# Designing a minibinder for an archaeal ArnR1-like protein

The target is an ArnR1-like winged helix-turn-helix domain-containing protein from Archaea.

Target sequence: MLNNYSDEEIKADIMYKLMRRGCWGAKYLPLESLVYWLSKKIKKNGKRIRKLIKELIKEGYLLAHKGGKTISLNPSLSNEIIKYIERIIG

Starting binder sequence: SKRIVRGLIQYAKYLKDSLQAAVDNGDTGGIAQVLHNTSNFINFLMNFFRRSRRLIRLLKRLRRYVEKGQARKAIKQLQKVIEELQKMTQ

Structure prediction before any mutation:
């Protein structure tokens, strides 16, 4: 079955789910909650979602906490994050 | 869309709370950083909501406080911006 979501679309949805919950800086969200919610949109298991979360951490958009079990948005890149989400989600 | 506005409200609350905490702690570097992020947010909001006369007026006043480094006035004005954004989700 074809996957109709681009990496960019999934990254925007990851960041939006954090943004709508106010998860900036020290306000964390469990990584597994994001994987669970997003996996319902994607036929494949959470492997792709976890890869994209790791990419967002490497790119500096996300902060990892508690040994990587929780994540938040990086407020140092807030302008870039909001513009990214707005461009894709509208 | 109401989805993005809800995310913007949460970020505005993050900025207000961060600015208040920096003021309470006498953290001058933190104040400068939050005001910088607030300035970028103002620019985004003025473009995104360019047809909202009341919000634009509130944002211009917030910008003046930010440019003058008037953190406590910026906190109060951020609350007014938050309230105006909340009306858009009703």
């Amino acid at each position: 079955m074809l996957n109709n979501y681009s990496d960019e679309e999934i990254k925007a949805d990851i960041m939006y789910k954090l943004m709508r919950r106010g998860c900036w800086g020290a306000k964390y969200l469990p990584l597994e909650s994001l994987v669970y919610w997003l996996s319902k949109k994607i036929k494949k298991n959470g492997k792709r979602i976890r890869k994209l979360i790791k990419e967002l951490i490497k790119e500096g958009y996300l902060l990892a906490h508690k040994g990587g079990k929780t994540i938040s948005l990086n407020p140092s890149l807030s302008n870039e994050i909001i513009k990214y989400i707005e461009r894709i989600i509208g | 869309s109401k989805r993005i506005v809800r995310g913007l409200i949460q970020y505005a609350k993050y900025l207000k709370d961060s600015l208040q905490a920096a003021v309470d702690n006498g953290d001058t570097g933190g104040i400068a950083q939050v005001l910088h992020n607030t300035s970028n947010f103002i620019n985004f909001l003025m473009n995104f909501f360019r047809r909202s006369r009341r919000l634009i007026r509130l944002l211009k006043r917030l910008r003046r406080y930010v440019e003058k480094g008037q953190a406590r006035k910026a906190i109060k004005q951020l609350q007014k911006v938050i309230e105006e954004l909340q009306k858009m989700t009703q």

Every structure and change in binding described here is a computed prediction, not a measurement.

## 1. I4F

In the starting binder, the first baseline, Ile4 on helix 1 rests against target Ile85. Is I4F affinity-enhancing, affinity-reducing or affinity-neutral?

Prediction: Strongly affinity-enhancing. Phe4 reaches target Ile82, Ile85, Glu86 and Gly90, and binder Ser1 gains a backbone hydrogen bond to target Gly90. The larger ring probably covers this surface more fully. This design becomes the baseline.

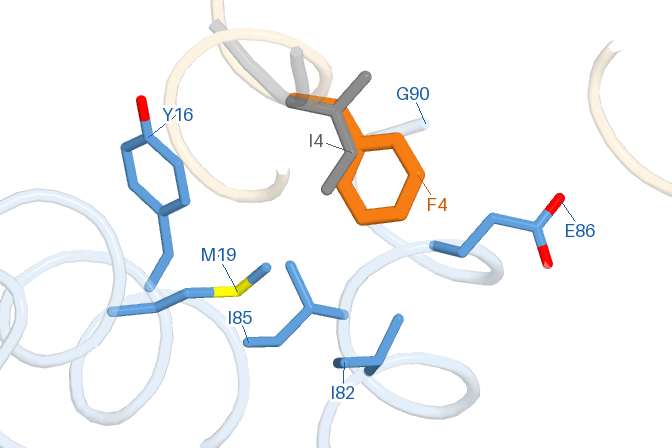
I4F near target Ile82, Ile85, Glu86 and Gly90, with the old side chain gray, the new one orange and target residues blue. The close-ups each come from a single predicted structure, whose polar contacts are dashed; some don't hold up in repeat predictions, and the text doesn't count them.

## 2. N37Y

Binder Asn37, on helix 2, only grazes target Pro75. Would the N37Y variant outcompete the baseline?

Prediction: Plausibly not; they look evenly matched. Tyr37 meets target Pro75 and Ser76, and binder Asn40 gains a backbone hydrogen bond to target Asn79, but binder Phe44 loses target Glu86. These changes may cancel, and the baseline stays.

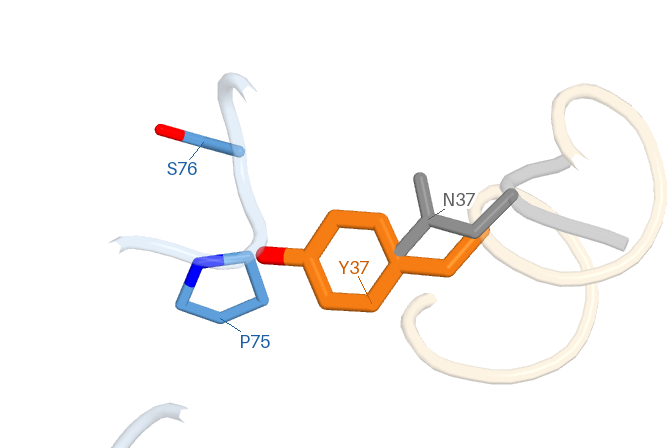
N37Y beside target Pro75 and Ser76.

## 3. Y14W+F44Y

Binder Tyr14 (helix 1) touches target Trp24 and Pro75, while binder Phe44 (helix 2) touches target Ile82, Lys83 and Glu86. What would you expect from Y14W+F44Y?

Prediction: Expect stronger binding, probably. Those contacts persist, while Trp14 adds a hydrogen bond to the Trp24 backbone and Tyr44 to Glu86. Either ring may help by combining packing with a well-placed donor. Both replacements enter the baseline.

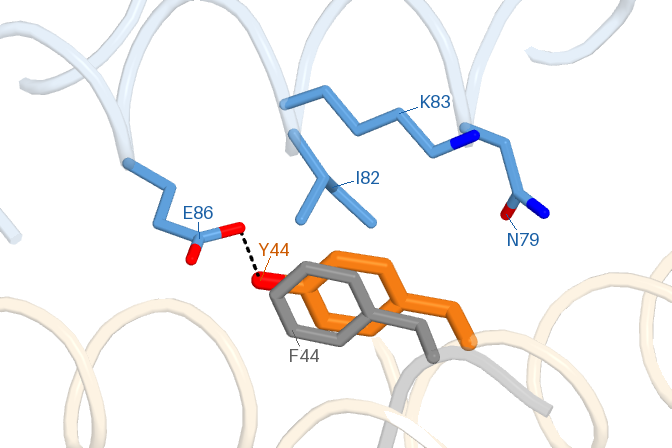
F44Y beside target Ile82, Lys83 and Glu86.

## 4. G7D

Binder Gly7, on helix 1, lightly brushes target Tyr16, Met19 and Arg20. Does G7D enhance affinity, reduce it or leave it unchanged?

Prediction: Strongly affinity-reducing. No reliable bound arrangement emerges, so contacts cannot explain the loss. A charged side chain may fit poorly where the helix approaches the target closely. Gly7 stays.

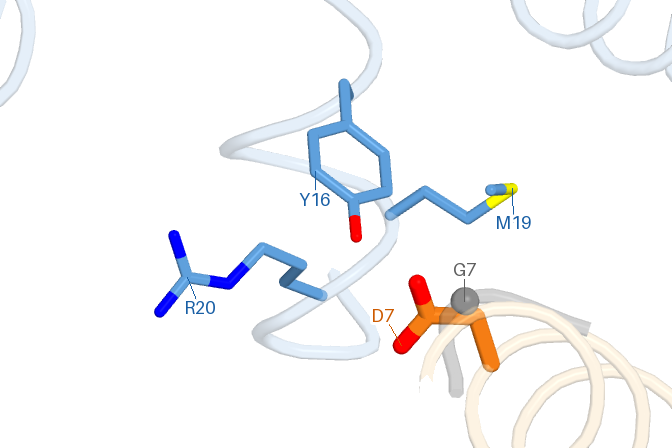
G7D near target Tyr16, Met19 and Arg20.

## 5. S1F+F41L

Binder Ser1, in the terminal loop, shares a backbone hydrogen bond with target Gly90, and binder Phe41 (helix 2) leans on target Ile82. Would S1F+F41L outcompete the baseline?

Prediction: No, plausibly it would lose by a wide margin. Phe1 finds no lasting contact, and Leu41 only skims target Asn79 and Ile82. The lost terminal bond, the thinner packing or both could be responsible. Neither replacement is kept.

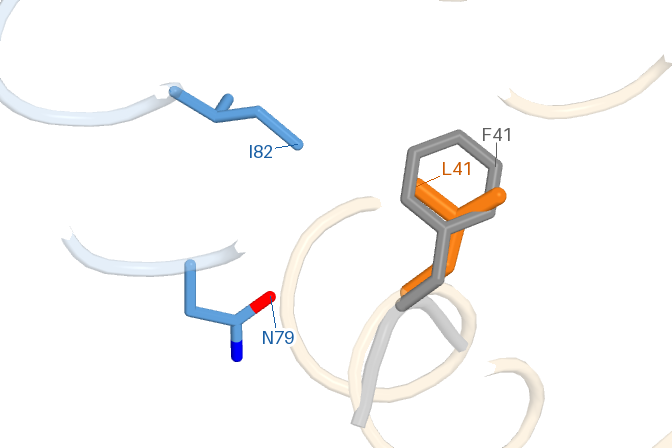
F41L near target Asn79 and Ile82.

## 6. G7A+Y11F

Binder Gly7 grazes target Tyr16, Met19 and Arg20. One turn along, binder Tyr11 contacts target Trp24, Ser78 and Ile82, hydrogen-bonding to Ser78. What would you expect from G7A+Y11F?

Prediction: Expect roughly unchanged binding. Ala7 settles against Tyr16 and Met19, and Phe11 keeps the ring's packing without the hydrogen bond. Binder Arg3 loses its backbone bond to target Tyr16 but escapes the like charge of target Lys41. Gains and losses may balance, and the baseline stays.

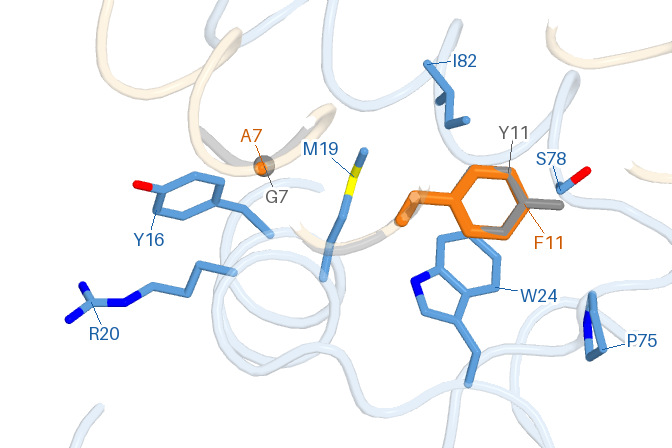
G7A+Y11F with target Tyr16, Met19, Trp24, Ser78 and Ile82.

## 7. R3K+Y11N

Binder Arg3 (helix 1) has packing and a backbone hydrogen bond with target Tyr16, close to target Lys41. Binder Tyr11 spans target Trp24, Ser78 and Ile82. Is R3K+Y11N affinity-enhancing, affinity-reducing or affinity-neutral?

Prediction: Strongly affinity-reducing. Lys3 keeps arginine's contacts and adds target Ile89. Asn11 touches target Met19 and hydrogen-bonds to Trp24, but gives up Ser78 and Ile82. Binder Leu8 also loses Ile82, and binder Trp14 loses target Pro75 and its bond to Trp24. Removing the ring probably loosens the interface despite new contacts elsewhere, though that replacement is not isolated. The baseline stays.

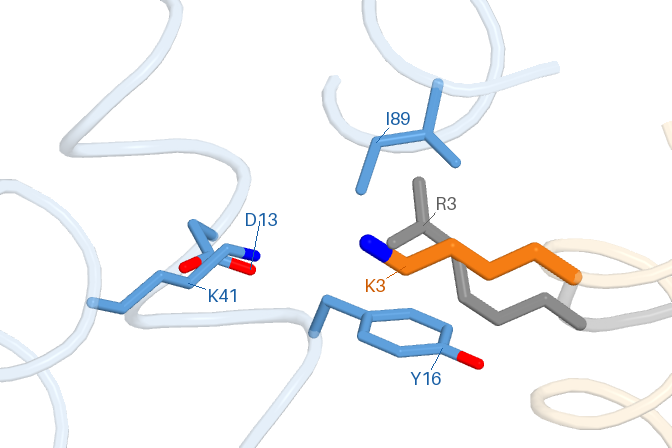
R3K near target Tyr16, Lys41 and Ile89.

## 8. Y11F+N37Y

Binder Tyr11 lies against target Trp24, Ser78 and Ile82, bonding to Ser78, while binder Asn37 hardly reaches target Pro75. Would Y11F+N37Y outcompete the baseline?

Prediction: Yes, plausibly it would. Phe11 retains the packing without the hydrogen bond, and Tyr37 rests on Pro75, a common pairing of rings. Neither replacement brings a gain in its earlier design, so the benefit may depend on the combination; the contacts do not show why. Both enter the baseline.

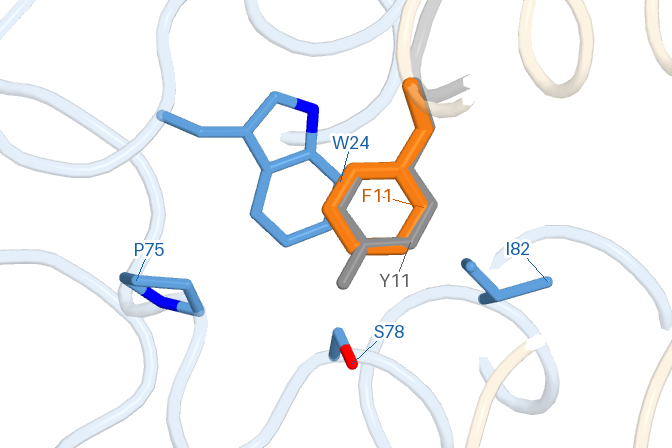
Y11F among target Trp24, Pro75, Ser78 and Ile82.

## 9. R3D+F48Y

Binder Arg3 has packing and a backbone bond with target Tyr16, and binder Phe48 (helix 2) touches target Glu86. What would you expect from R3D+F48Y?

Prediction: Expect about the same binding. Asp3 loses the packing but keeps the backbone bond, which may explain why charge reversal is tolerated. Tyr48 touches Glu86 without adding a hydrogen bond. Neither is kept.

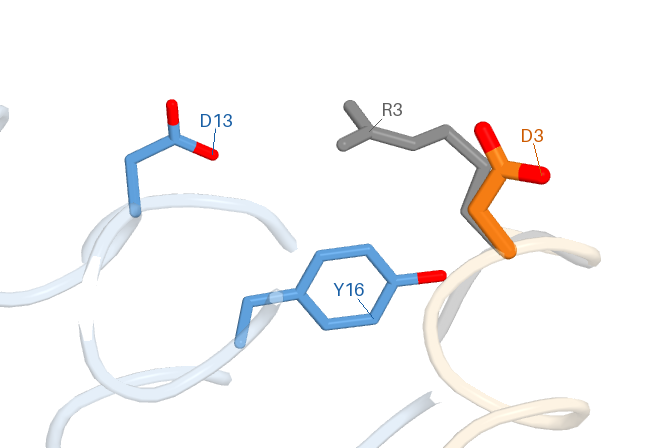
R3D near target Asp13 and Tyr16.

## 10. G7I

Binder Gly7 now sits just within reach of target Tyr16 and Met19. How would you categorise the effect of G7I on affinity?

Prediction: Affinity-reducing. Ile7 presses against both, but binder Ser1 and Arg3 lose their backbone bonds to target Gly90 and Tyr16, and binder Leu8 loses Met19. The branched side chain probably wedges the helix away. Gly7 stays.

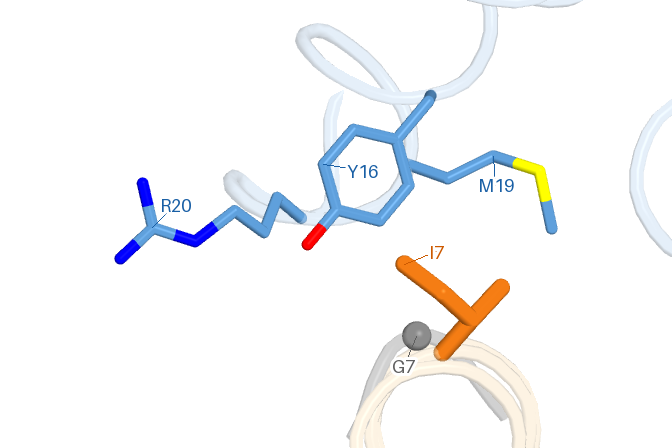
G7I near target Tyr16, Met19 and Arg20.

## 11. R3A+F4I

Binder Arg3 contacts target Tyr16, and binder Phe4 covers target Ile82, Ile85, Glu86 and Gly90. Would R3A+F4I outcompete the baseline?

Prediction: Plausibly not; they look evenly matched. Ala3 keeps the backbone bond, and Ile4 touches target Met19, Ile85 and Glu86. Binder Phe11 loses Ile82 and binder Tyr44 its bond to Glu86, while a new hydrogen bond from binder Ser1 to Gly90 may compensate. Phenylalanine's advantage in design 1 seems to depend on context. The baseline stays.

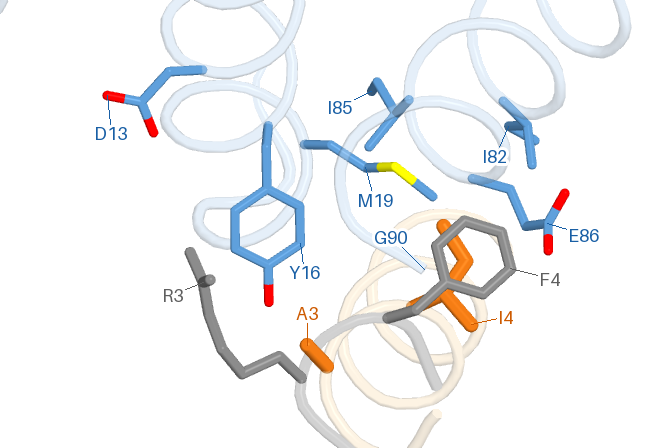
R3A+F4I with target Tyr16, Met19, Ile85 and Glu86.

## 12. F4I+F48K

Binder Phe4 touches target Ile82, Ile85, Glu86 and Gly90, and binder Phe48 also meets Glu86. What would you expect from F4I+F48K?

Prediction: Expect roughly unchanged binding. Ile4 retains only Ile85 and Glu86, and binder Phe11 loses Ile82. Lys48 forms a salt bridge with Glu86, which may offset the reduced packing. Neither replacement is kept.

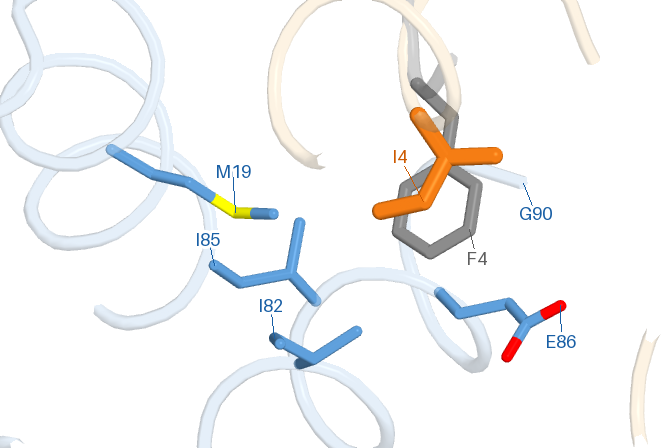
F4I near target Ile82, Ile85, Glu86 and Gly90.

## 13. W14I

Binder Trp14 lies against target Trp24 and Pro75 and hydrogen-bonds to the Trp24 backbone. Is W14I affinity-enhancing, affinity-reducing or affinity-neutral?

Prediction: Affinity-reducing. Ile14 touches target Gly22 and Trp24 but loses Pro75 and the hydrogen bond, and binder Arg3 nears the like-charged target Lys17. Isoleucine has no side-chain donor and is probably too small to bridge these target loops. Trp14 stays.

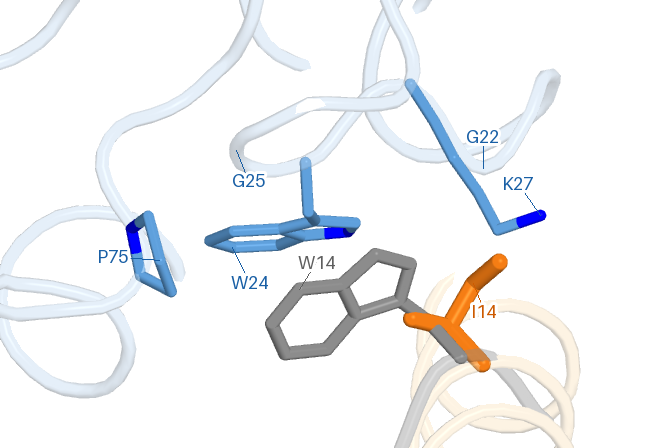
W14I near target Gly22, Trp24 and Pro75.

## 14. N40Q

Binder Asn40, on helix 2, makes a backbone hydrogen bond to target Asn79. Would N40Q outcompete the baseline?

Prediction: Plausibly not; the two look level. Gln40 keeps that bond, and binder Arg6 picks up target Arg20. A backbone interaction probably depends little on side-chain length. Asn40 stays.

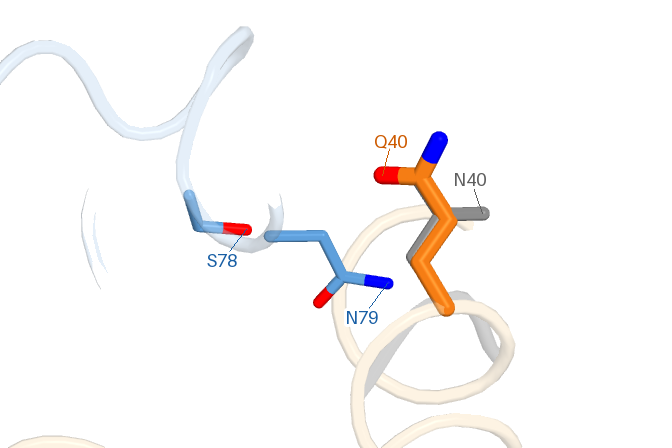
N40Q beside target Ser78 and Asn79.

## 15. F4G+F11R

Binder Phe4 covers target Ile82, Ile85, Glu86 and Gly90, while binder Phe11 meets target Trp24, Ser78 and Ile82. What would you expect from F4G+F11R?

Prediction: Expect much weaker binding, likely. The binder cannot be placed reliably, so its contacts are unknown. Glycine removes packing and can destabilise a helix, while arginine brings charge to a largely nonpolar patch; either could contribute. The baseline stays.

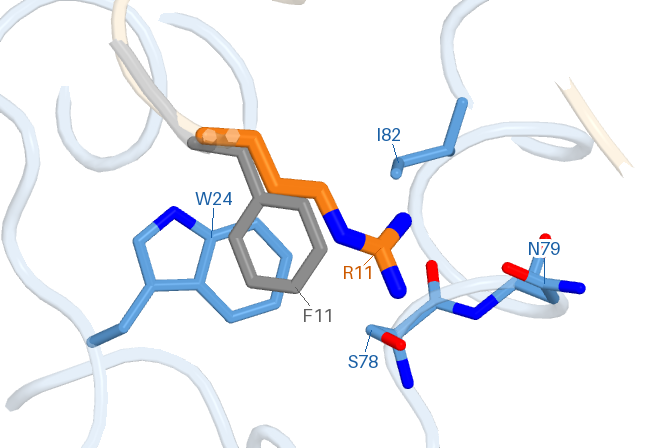
F11R, laid onto the baseline's pose, near target Trp24, Ser78 and Ile82.

## 16. F4I+Y44L

Binder Phe4 contacts target Ile82, Ile85, Glu86 and Gly90. Binder Tyr44 rests on target Ile82 and Lys83 and hydrogen-bonds to Glu86. How would you categorise the effect of F4I+Y44L on affinity?

Prediction: Affinity-neutral. Ile4 keeps Ile85 and Glu86, and Leu44 touches target Asn79, Ile82 and Lys83 without the hydrogen bond. Binder Phe11 and Phe41 lose Ile82, but binder Phe48 gains it and binder Ser1 adds a bond to Gly90. This rearrangement may absorb the losses. Neither replacement is kept.

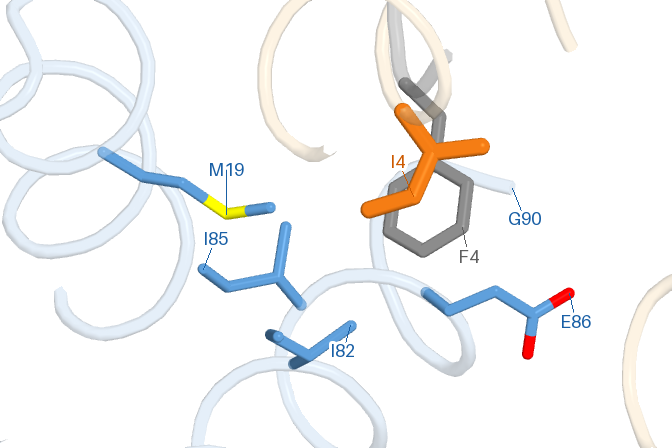
F4I beside target Ile82, Ile85, Glu86 and Gly90.

## 17. F11L+Y44K

Binder Phe11 touches target Trp24, Ser78 and Ile82, and binder Tyr44 engages target Ile82, Lys83 and Glu86. Would F11L+Y44K outcompete the baseline?

Prediction: No, plausibly it would lose heavily. Leu11 keeps Trp24 and Ile82 but misses Ser78. Lys44 touches target Asn79 and Ile82 with no salt bridge to Glu86, and binder Phe41 loses Ile82. The missing rings, or a positive charge near Ile82 and Lys83, may be responsible. The baseline stays.

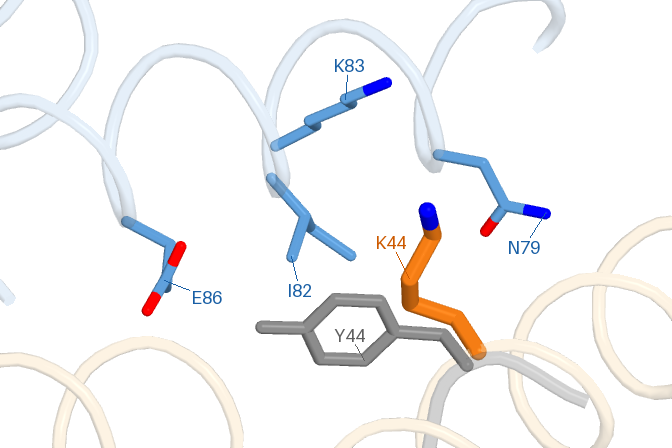
Y44K near target Asn79, Ile82, Lys83 and Glu86.

## What this target wants from a binder

Design 8 is the best overall. It carries I4F+Y11F+Y14W+N37Y+F44Y, has a confidently modelled interface and is predicted to bind far better than the start.

Final sequence: SKRFVRGLIQFAKWLKDSLQAAVDNGDTGGIAQVLHYTSNFINYLMNFFRRSRRLIRLLKRLRRYVEKGQARKAIKQLQKVIEELQKMTQ

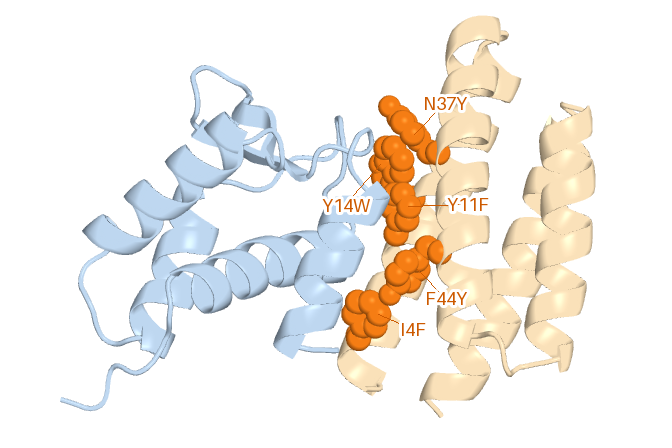
The final complex, with the target pale blue, the binder pale orange and side chains that differ from the start as orange spheres.

The predictions favor aromatic packing from both binder helices. On helix 1, they favor Phe4 against target Ile82 and Ile85, a phenylalanine or tyrosine ring at position 11 between target Trp24 and Ile82, and Trp14 bonding to the backbone of target Trp24. Binder Leu8 adds nonpolar contact with target Met19 and Ile82. On helix 2, they favor Tyr37 on target Pro75 when paired with binder Phe11, Phe41 on target Ile82, and Tyr44 bonding to target Glu86. Several of these preferences rest on paired replacements.

Binder positions 3, 40 and 48 appear tolerant, and Ile4 and Leu44 are acceptable in some combinations. The predictions favor keeping binder position 7 small and uncharged, and they disfavor isoleucine at position 14. Every design that removes the ring at position 11 or 41, always alongside another replacement, is predicted to bind far more weakly.